The target is DNA topoisomerase IV from Gilvibacter, possibly a single domain of it: MPYQTQISKLFFGLLAFAAISCKEQPKTCESFHQGIFEINRPADDYAVRIERKDSLQIETNLNTGVVTKAIVRWDNICNYQLEYIESTSEHAVNLIGKVLIVRIVSISGDSYTYEAVLRGTQTVTKGVITAVD

The starting nanobody, numbered sequentially along its chain, is: EVQLVESGGGLVQPGGSLRLSCAASGFTFSEYDMSWVRQAPGKGLEWVATIYAAIRIADYVDSVKGRFTISRDNAKKSLYLQMNSLRAEDTAVYYCAKRDSKSNGFGSRGQGTLVTVSS

Here is the predicted structure of the unmutated complex.
């Protein structure tokens, strides 16, 4: 009932109020510990669907169909590690056994901005991951 | 057949910059980790940098961290090395290398491009 009242006040903004009604509480880092996510970076020809459940992250490259699996370990509510353990690409052997250290640095709606560094290196990579259904 | 063609080398003074390019063909470029390796006069091959295909992360030998940037453009099938703050010890032939899954990063490479850093 409150959604209909909000919608009638702003008919041209109906989609905006519907989007607001789906986000009644701000997300925290814990909101991203499980779920389905996407990375979409068309300038890098990089689109990935991520399923994160328990201690496993399954990454599917949407352009190639390659599936890569990692063990997820949360160091605290906003920091996690990915240990890459297998891939359907025979060309990804140099990734297996590597650990990516990830920090969530900000949250906006269903998205978080992260900083990532391969363990034993200093080059920080930044990006955005978005929760999807 | 795999082909890798490096370009962009030359003579530059210490503190200068160069951008190396590598044009790739004969394989699905986007699926392979790519590296730069170099060979200084009288020395063996030294790994310089790698950019991973699956996770878009780069890694560097300690001596070039903060000065060199590896990048790739999968649509153009091209690999790049931006080299800043060059030093005499960076003098080498630089090779673009396709990382084989089983050969520890020294798979197919091109003929190289010479970088000379001298006053």
């Amino acid at each position: 009932m409150p959604y209909q009242t909000q919608i009638s006040k702003l008919f041209f903004g109906l989609l905006a109020f519907a989007a607001i009604s789906c986000k009644e509480q701000p997300k925290t880092c814990e909101s991203f510990h499980q779920g389905i996510f996407e990375i979409n970076r068309p300038a890098d020809d990089y689109a990935v669907r991520i399923e994160r459940k328990d201690s496993l992250q399954i990454e599917t490259n949407l352009n190639t169909g390659v599936v890569t699996k990692a063990i997820v370990r949360w160091d605290n509510i906003c920091n996690y590690q990915l240990e890459y353990i297998e891939s359907t690409s025979e060309h990804a052997v140099n990734l297996i056994g590597k650990v990516l250290i990830v920090r969530i640095v900000s949250i906006s709606g269903d998205s978080y901005t992260y900083e990532a560094v391969l363990r034993g290196t200093q080059t920080v990579t930044k990006g955005v991951i978005t929760a999807v259904d | 057949e795999v082909q890798l063609v490096e370009s962009g080398g030359g003579l530059v003074q210490p503190g200068g910059s160069l951008r190396l390019s590598c044009a790739a063909s004969g394989f699905t470029f986007s699926e392979y980790d790519m590296s730069w390796v170099r060979q200084a006069p009288g020395k063996g091959l030294e790994w310089v940098a790698t950019i991973y295909a699956a996770i878009r992360i780069a890694d560097y030998v300690d001596s070039v961290k903060g000065r060199f940037t590896i990048s790739r453009d999968n649509a153009k099938k091209s690999l790049y090395l931006q080299m800043n703050s060059l030093r005499a010890e960076d003098t080498a032939v630089y090779y673009c290398a396709k990382r084989d899954s089983k050969s520890n990063g020294f798979g197919s490479r091109g003929q190289g491009t010479l970088v000379t850093v001298s006053s």

Every structure and every effect on binding described here is predicted by computation, not measured.

The first step combines the binder mutations E31Q, Y52G and S101T. E31 and S101 rest against target H91, and Y52 against target L118. For this variant, binding probably deteriorates sharply, and the starting design remains the current lead. No reliable pose emerges. Removing the ring that covers L118 is a plausible cause, but the three effects cannot be separated.

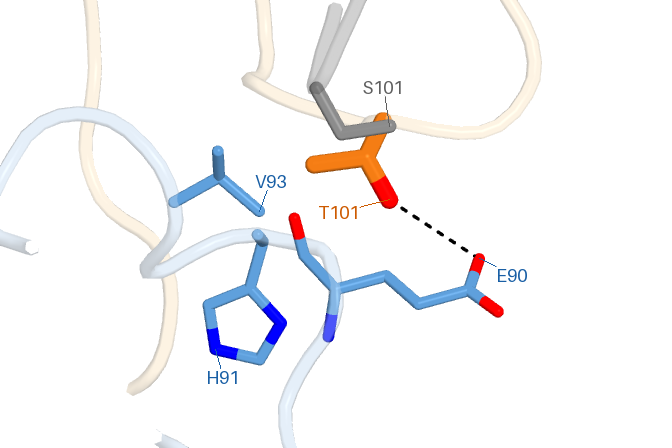
S101T near target E90, H91 and V93, with the old side chain gray, the new one orange and target residues blue. In every panel, a dashed line is a polar contact in that particular model; the discussion ignores those that don't recur across predictions.

Next come Y32S and R56G. Y32 hydrogen-bonds to target H91, while R56 bonds to the backbone of target D44 and lies against target Y46. If these mutations were made, binding would probably be almost untouched, so the lead stays. S32 only grazes H91, and G56 grazes target R41 and T125, suggesting that the two large polar side chains bring little net benefit.

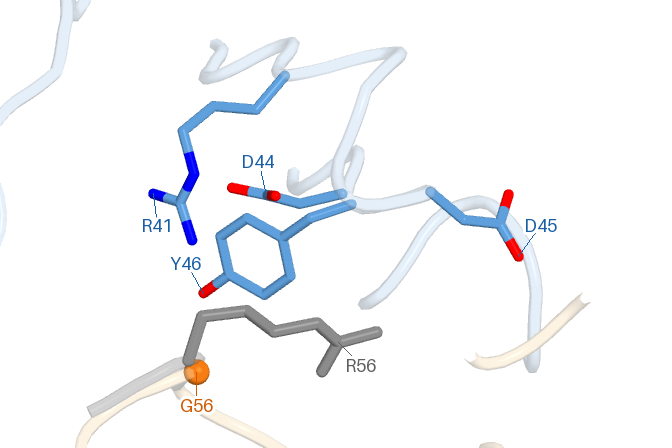
R56G beside target R41, D44 and Y46.

E31R, I55R and D59I alter residues that touch target H91, target Y84 and L95, and target T121, respectively. Taken together, they appear to disfavor binding strongly and are dropped. The model cannot place the variant with confidence. One likely difficulty is that R55 brings a charge to a hydrophobic patch, where shedding water is costly.

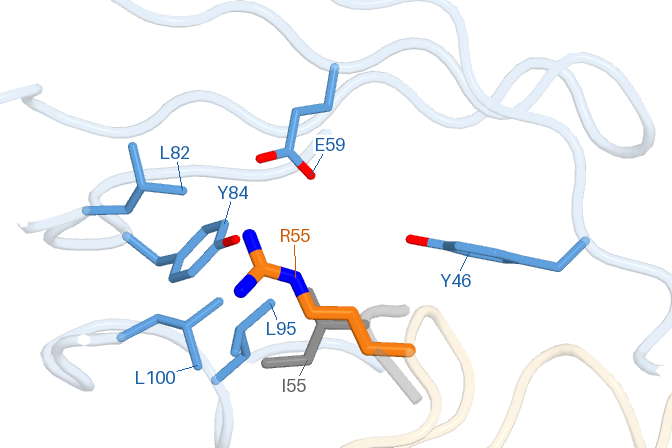
I55R, laid onto the earlier design's pose, among target Y84, L95 and L100.

The next step makes R56P, I57V and D59T in CDR2. R56 contacts target D44 and Y46, I57 lies on target L100, L118 and T125, and D59 meets target T121. Predicted binding places the variant above the current lead, and all three mutations are carried forward. P56 fits against target R41 and Y46, V57 keeps L100 and L118, and T59 makes only glancing contacts. Proline may help by stiffening the loop, although its share is not isolated.

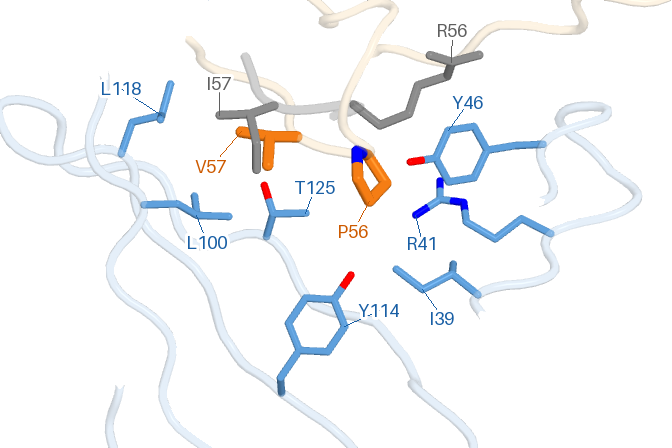
R56P and I57V with target R41, Y46, L100 and L118.

P56N, V57L and T59Y revisit those positions, which face target R41 and Y46, L100 and L118, and the area around T121. For this variant, binding probably deteriorates, and the lead is kept. N56 hydrogen-bonds to R41 and Y46, L57 retains both leucines, and Y59 leans on L118 and T121. However, binder A54 loses its backbone bond to Y46, so the new contacts may come at the expense of the loop's fit.

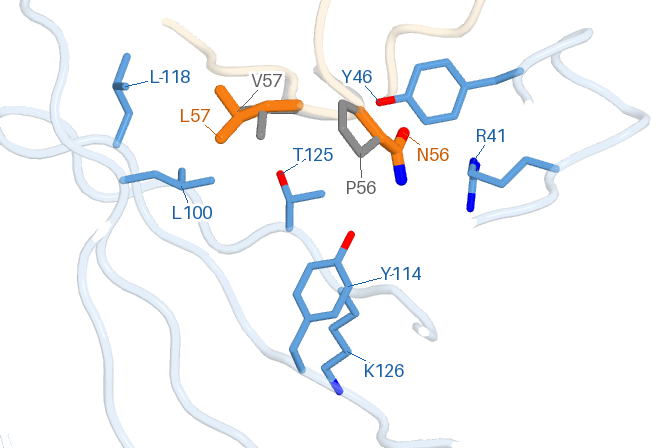
P56N and V57L with target R41, Y46, L100 and L118.

A54S and I55Y change the alanine whose backbone bonds to target Y46 and the isoleucine seated on target Y84 and L95. If both were made, binding would probably be severely compromised, so neither is kept. There is no dependable pose to inspect, but tyrosine may be too bulky or polar for the isoleucine's site.

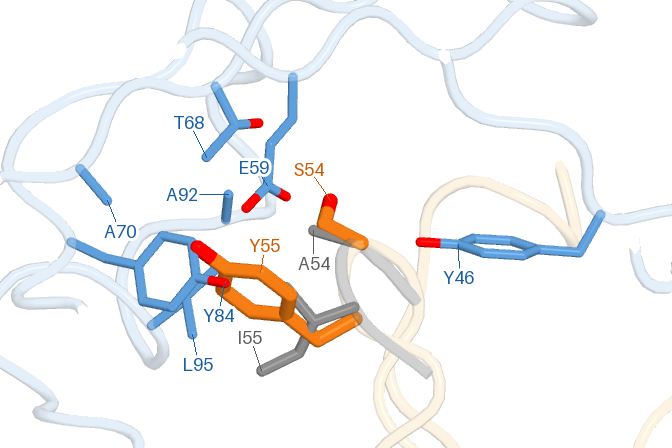
A54S and I55Y, laid onto the earlier design's pose, near target Y46, Y84 and L95.

D33S replaces a residue that brushes target N94, while V57I restores the original side chain over target L100 and L118. The pair appears to disfavor binding strongly and is set aside. No convincing complex forms in the model. Since the starting design accommodates I57, suspicion falls on D33S, though the aspartate's faint contact does not explain so large an effect.

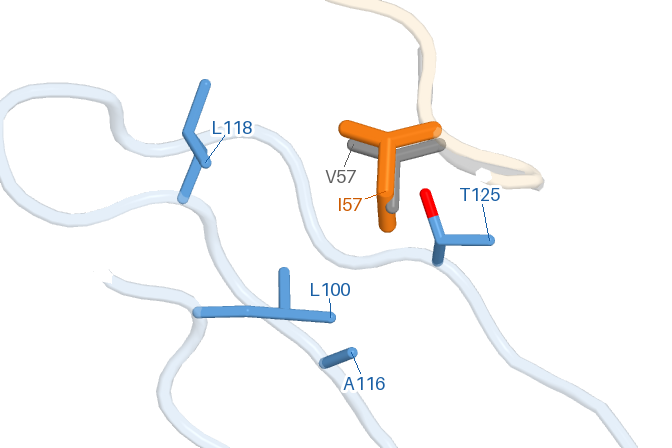
V57I among target L100, A116, L118 and T125.

S30N, A54F and A58V follow. S30 skims target T64, A54 has its backbone bond to target Y46, and A58 skims target T123 and T125. Predicted binding places this variant far above the current lead, which it replaces. F54 spreads across target V66, S89, H91, A92 and L95, the V58 backbone bonds to T125, and N30 stays peripheral. Binder E31 also gains a hydrogen bond to S89, while a few contacts elsewhere lapse. Covering a largely nonpolar patch with an aromatic ring is the likeliest benefit, though no mutation is tested alone.

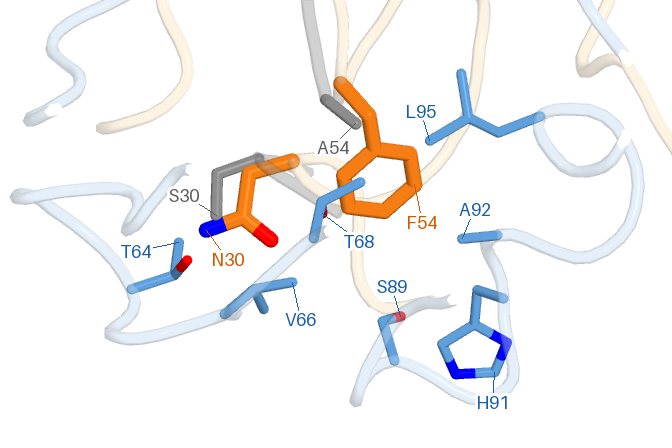
A54F and S30N with target T64, V66, H91, A92 and L95.

I55V shortens the side chain on target Y84, L95 and L118, and P56E replaces the proline against target Y46. For this variant, binding probably deteriorates, leaving the lead in place. E56 forms a salt bridge with target R41 and a hydrogen bond to target Y114, but V55 no longer reaches L118, and binder F54 slips off L95. The polar gains apparently fail to repay the lost hydrophobic contact.

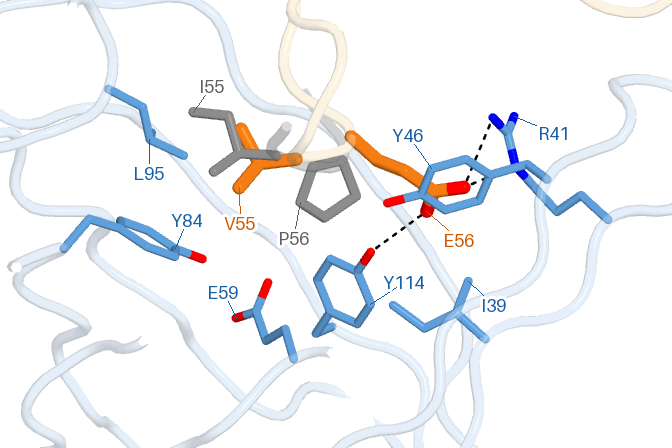
P56E and I55V with target R41, Y84, L95 and Y114.

The next step is E31R, P56S and V58D. E31 engages target S89 and H91, P56 touches target Y46, and the V58 backbone bonds to target T125. If these mutations were made, binding would probably be badly compromised, and they are discarded. S56 gains a hydrogen bond to target R41 and D58 keeps the backbone bond, but R31 loses S89, and binder F54 again leaves target L95. A looser loop and altered charges could both contribute.

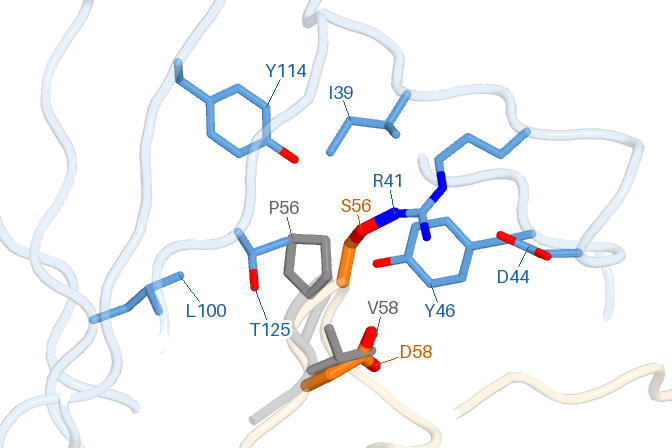
P56S and V58D with target R41, Y46 and T125.

Y32F, T59D and D100S change a hydrogen-bond partner of target H91, a residue lying on target T121 and T123, and one that brushes target N94. Together they appear roughly binding-neutral, so the lead is unchanged. F32 keeps its contact with H91 without the bond, D59 hydrogen-bonds to T123, and the S100 backbone bonds to N94. Such surface bonds may gain little because they replace bonds to water.

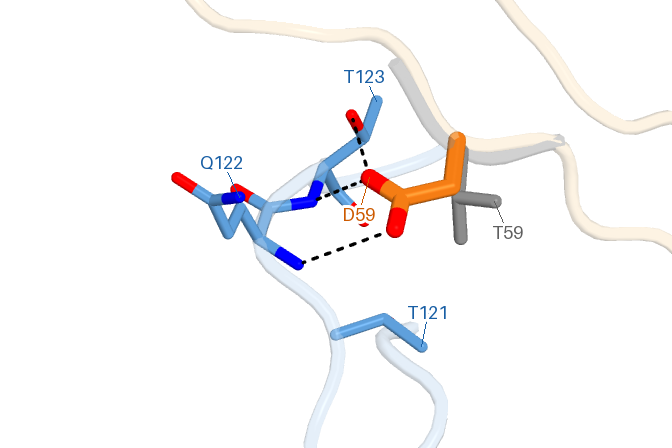
T59D beside target T121, Q122 and T123.

Y32F is then paired with G107S. Y32 bonds to and rests on target H91, whereas G107, in CDR3, has no lasting target contact. Predicted binding places the pair above the current lead, and both are carried forward. F32 stays on H91 and S107 still makes no steady contact, but binder S101 gains backbone-to-backbone bonds with target V93 and N94, and binder K102 settles on V93. Serine may restrain CDR3 in a useful shape, although G107S is not tested alone.

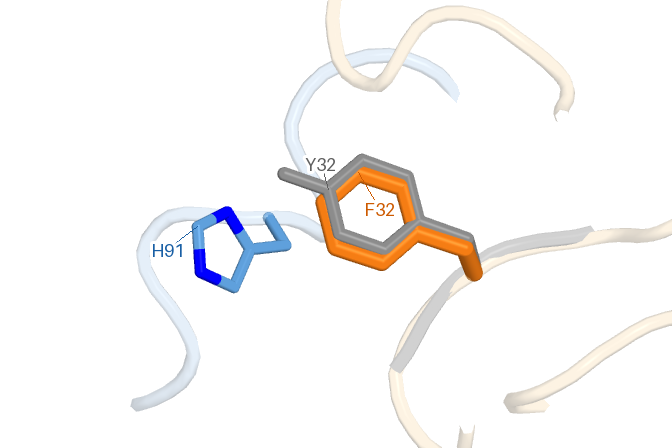
Y32F against target H91.

F32Y, T59R and S103N act on residues touching target H91, target T121 and T123, and target N94, respectively. For this variant, binding probably deteriorates greatly, and the lead stands. Y32 regains its hydrogen bond, and R59 and N103 keep the old contacts. Yet binder S101 and K102 lose their hold on target V93, and binder V57 leaves target T125, suggesting that the damage is indirect.

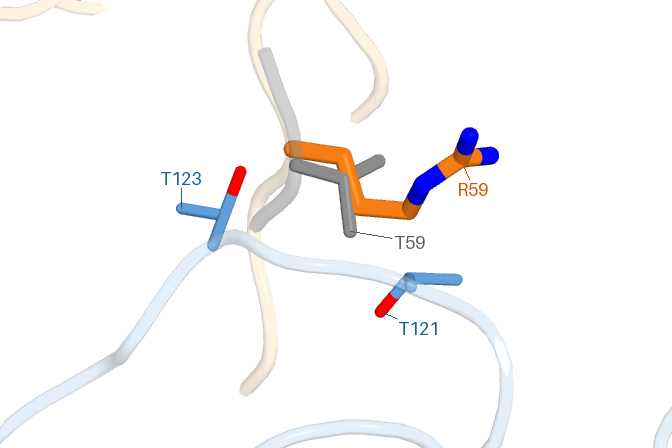
T59R beside target T121 and T123.

E31Y, D33K and I51V come next. E31 engages target S89 and H91, D33 lightly touches target N94, and I51 lies against target D44. If all three were made, binding would probably be severely compromised, so none is adopted. No trustworthy pose results. Both variants that replace D33 share this fate, hinting that it supports the binding loops, though each carries other mutations.

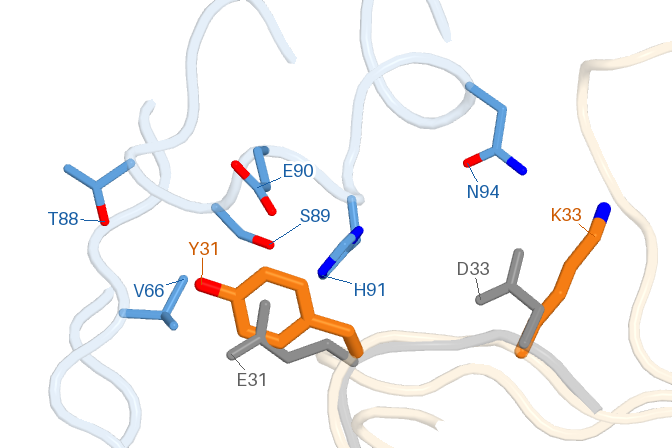
E31Y and D33K, laid onto the earlier design's pose, near target S89, H91 and N94.

N30S, F32Y and F54K alter a faint contact with target T64, the ring on target H91, and the ring spanning target V66, S89, H91, A92 and L95. As a set, they appear to disfavor binding strongly and are rejected. S30 remains marginal and Y32 bonds to H91, but K54 holds only A92 and L95. A flexible, charged chain is probably a poor cover for this patch.

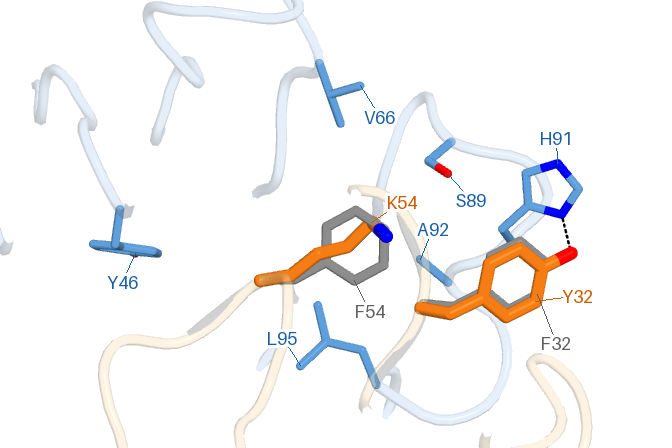
F54K and F32Y with target V66, H91, A92 and L95.

A53W and F54V move the aromatic bulk one position along, from F54 on that same patch to a residue that just reaches target Y46. Predicted binding places the variant below the current lead, which is retained. W53 takes over target V66, S89, H91 and A92, while V54 touches target T68 and L95 and bonds to Y46 through its backbone. Keeping the patch covered may limit the loss, but the contacts do not show why this arrangement falls short.

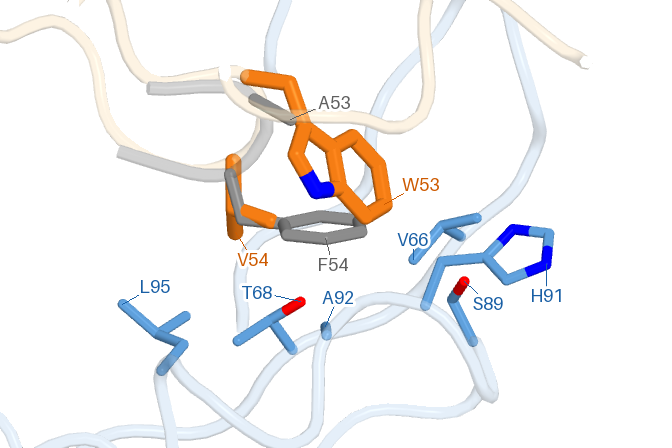
A53W and F54V with target V66, T68, H91 and L95.

V57L enlarges the residue on target L100 and T125, and T59I removes the hydroxyl beside target T121 and T123. For this variant, binding probably deteriorates sharply, and the lead holds. I59 keeps its neighbors, while L57 trades T125 for target V117 and L118. CDR3 also loses contacts with target V93 and K98, so the longer leucine may shift how the whole binder sits.

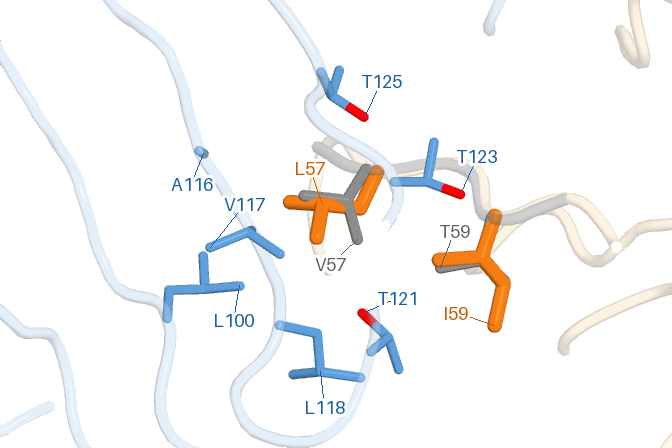
V57L and T59I with target L100, L118, T123 and T125.

F54D and V57L replace the ring on the target patch around A92 and the valine on target L100 and T125. If both were made, binding would probably be heavily compromised, so the lead stays. D54 scarcely reaches the patch, and L57 exchanges T125 for target L118. Binder E31 and S101 also lose their bonds to target S89 and V93. As with lysine, a charge at position 54 seems ill suited to this surface, though V57L may share the blame.

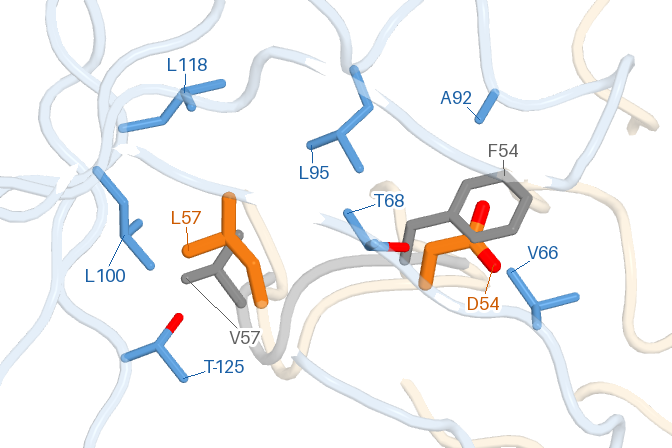
F54D and V57L with target V66, A92, L95, L100 and L118.

The best design overall carries S30N, Y32F, A54F, R56P, I57V, A58V, D59T and G107S. Its interface is modelled with confidence, and it is predicted to bind far better than the starting nanobody.

Its sequence is: EVQLVESGGGLVQPGGSLRLSCAASGFTFNEFDMSWVRQAPGKGLEWVATIYAFIPVVTYVDSVKGRFTISRDNAKKSLYLQMNSLRAEDTAVYYCAKRDSKSNGFSSRGQGTLVTVSS

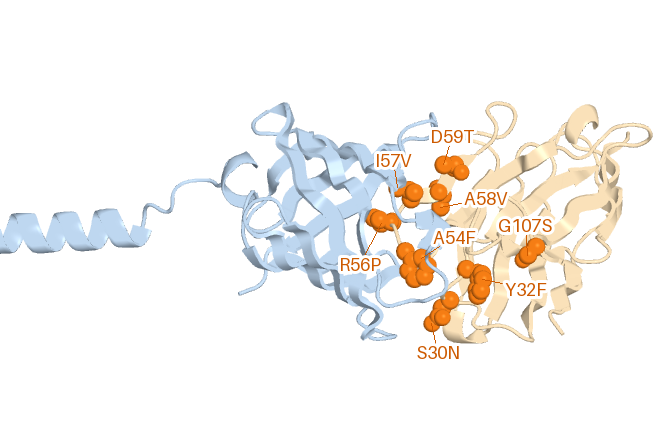
The final complex, with the target pale blue, the binder pale orange and side chains that differ from the start as orange spheres.

The predictions favor a binder whose CDR2 supplies closely fitted hydrophobic side chains. Position 54 does best with an aromatic ring over target V66, H91, A92 and L95, and position 55 with isoleucine against target Y84, L95 and L118. Proline at 56 suits target Y46, and a compact valine at 57 suits target L100 and T125. Around this core, binder E31 and F32 flank target H91. Backbone hydrogen bonds tie binder V58 and Y60 to target T125 and T123, and CDR3 to target V93 and N94, perhaps helped by serine at binder position 107.

The predictions disfavor variants with a charge at binder position 54, a smaller, bulkier or charged residue at 55, leucine at 57, or a replacement for E31 or D33, although all these mutations come in combination with others. Extra hydrogen bonds or a salt bridge at the rim bring no predicted gain when the hydrophobic core or the backbone pairing suffers.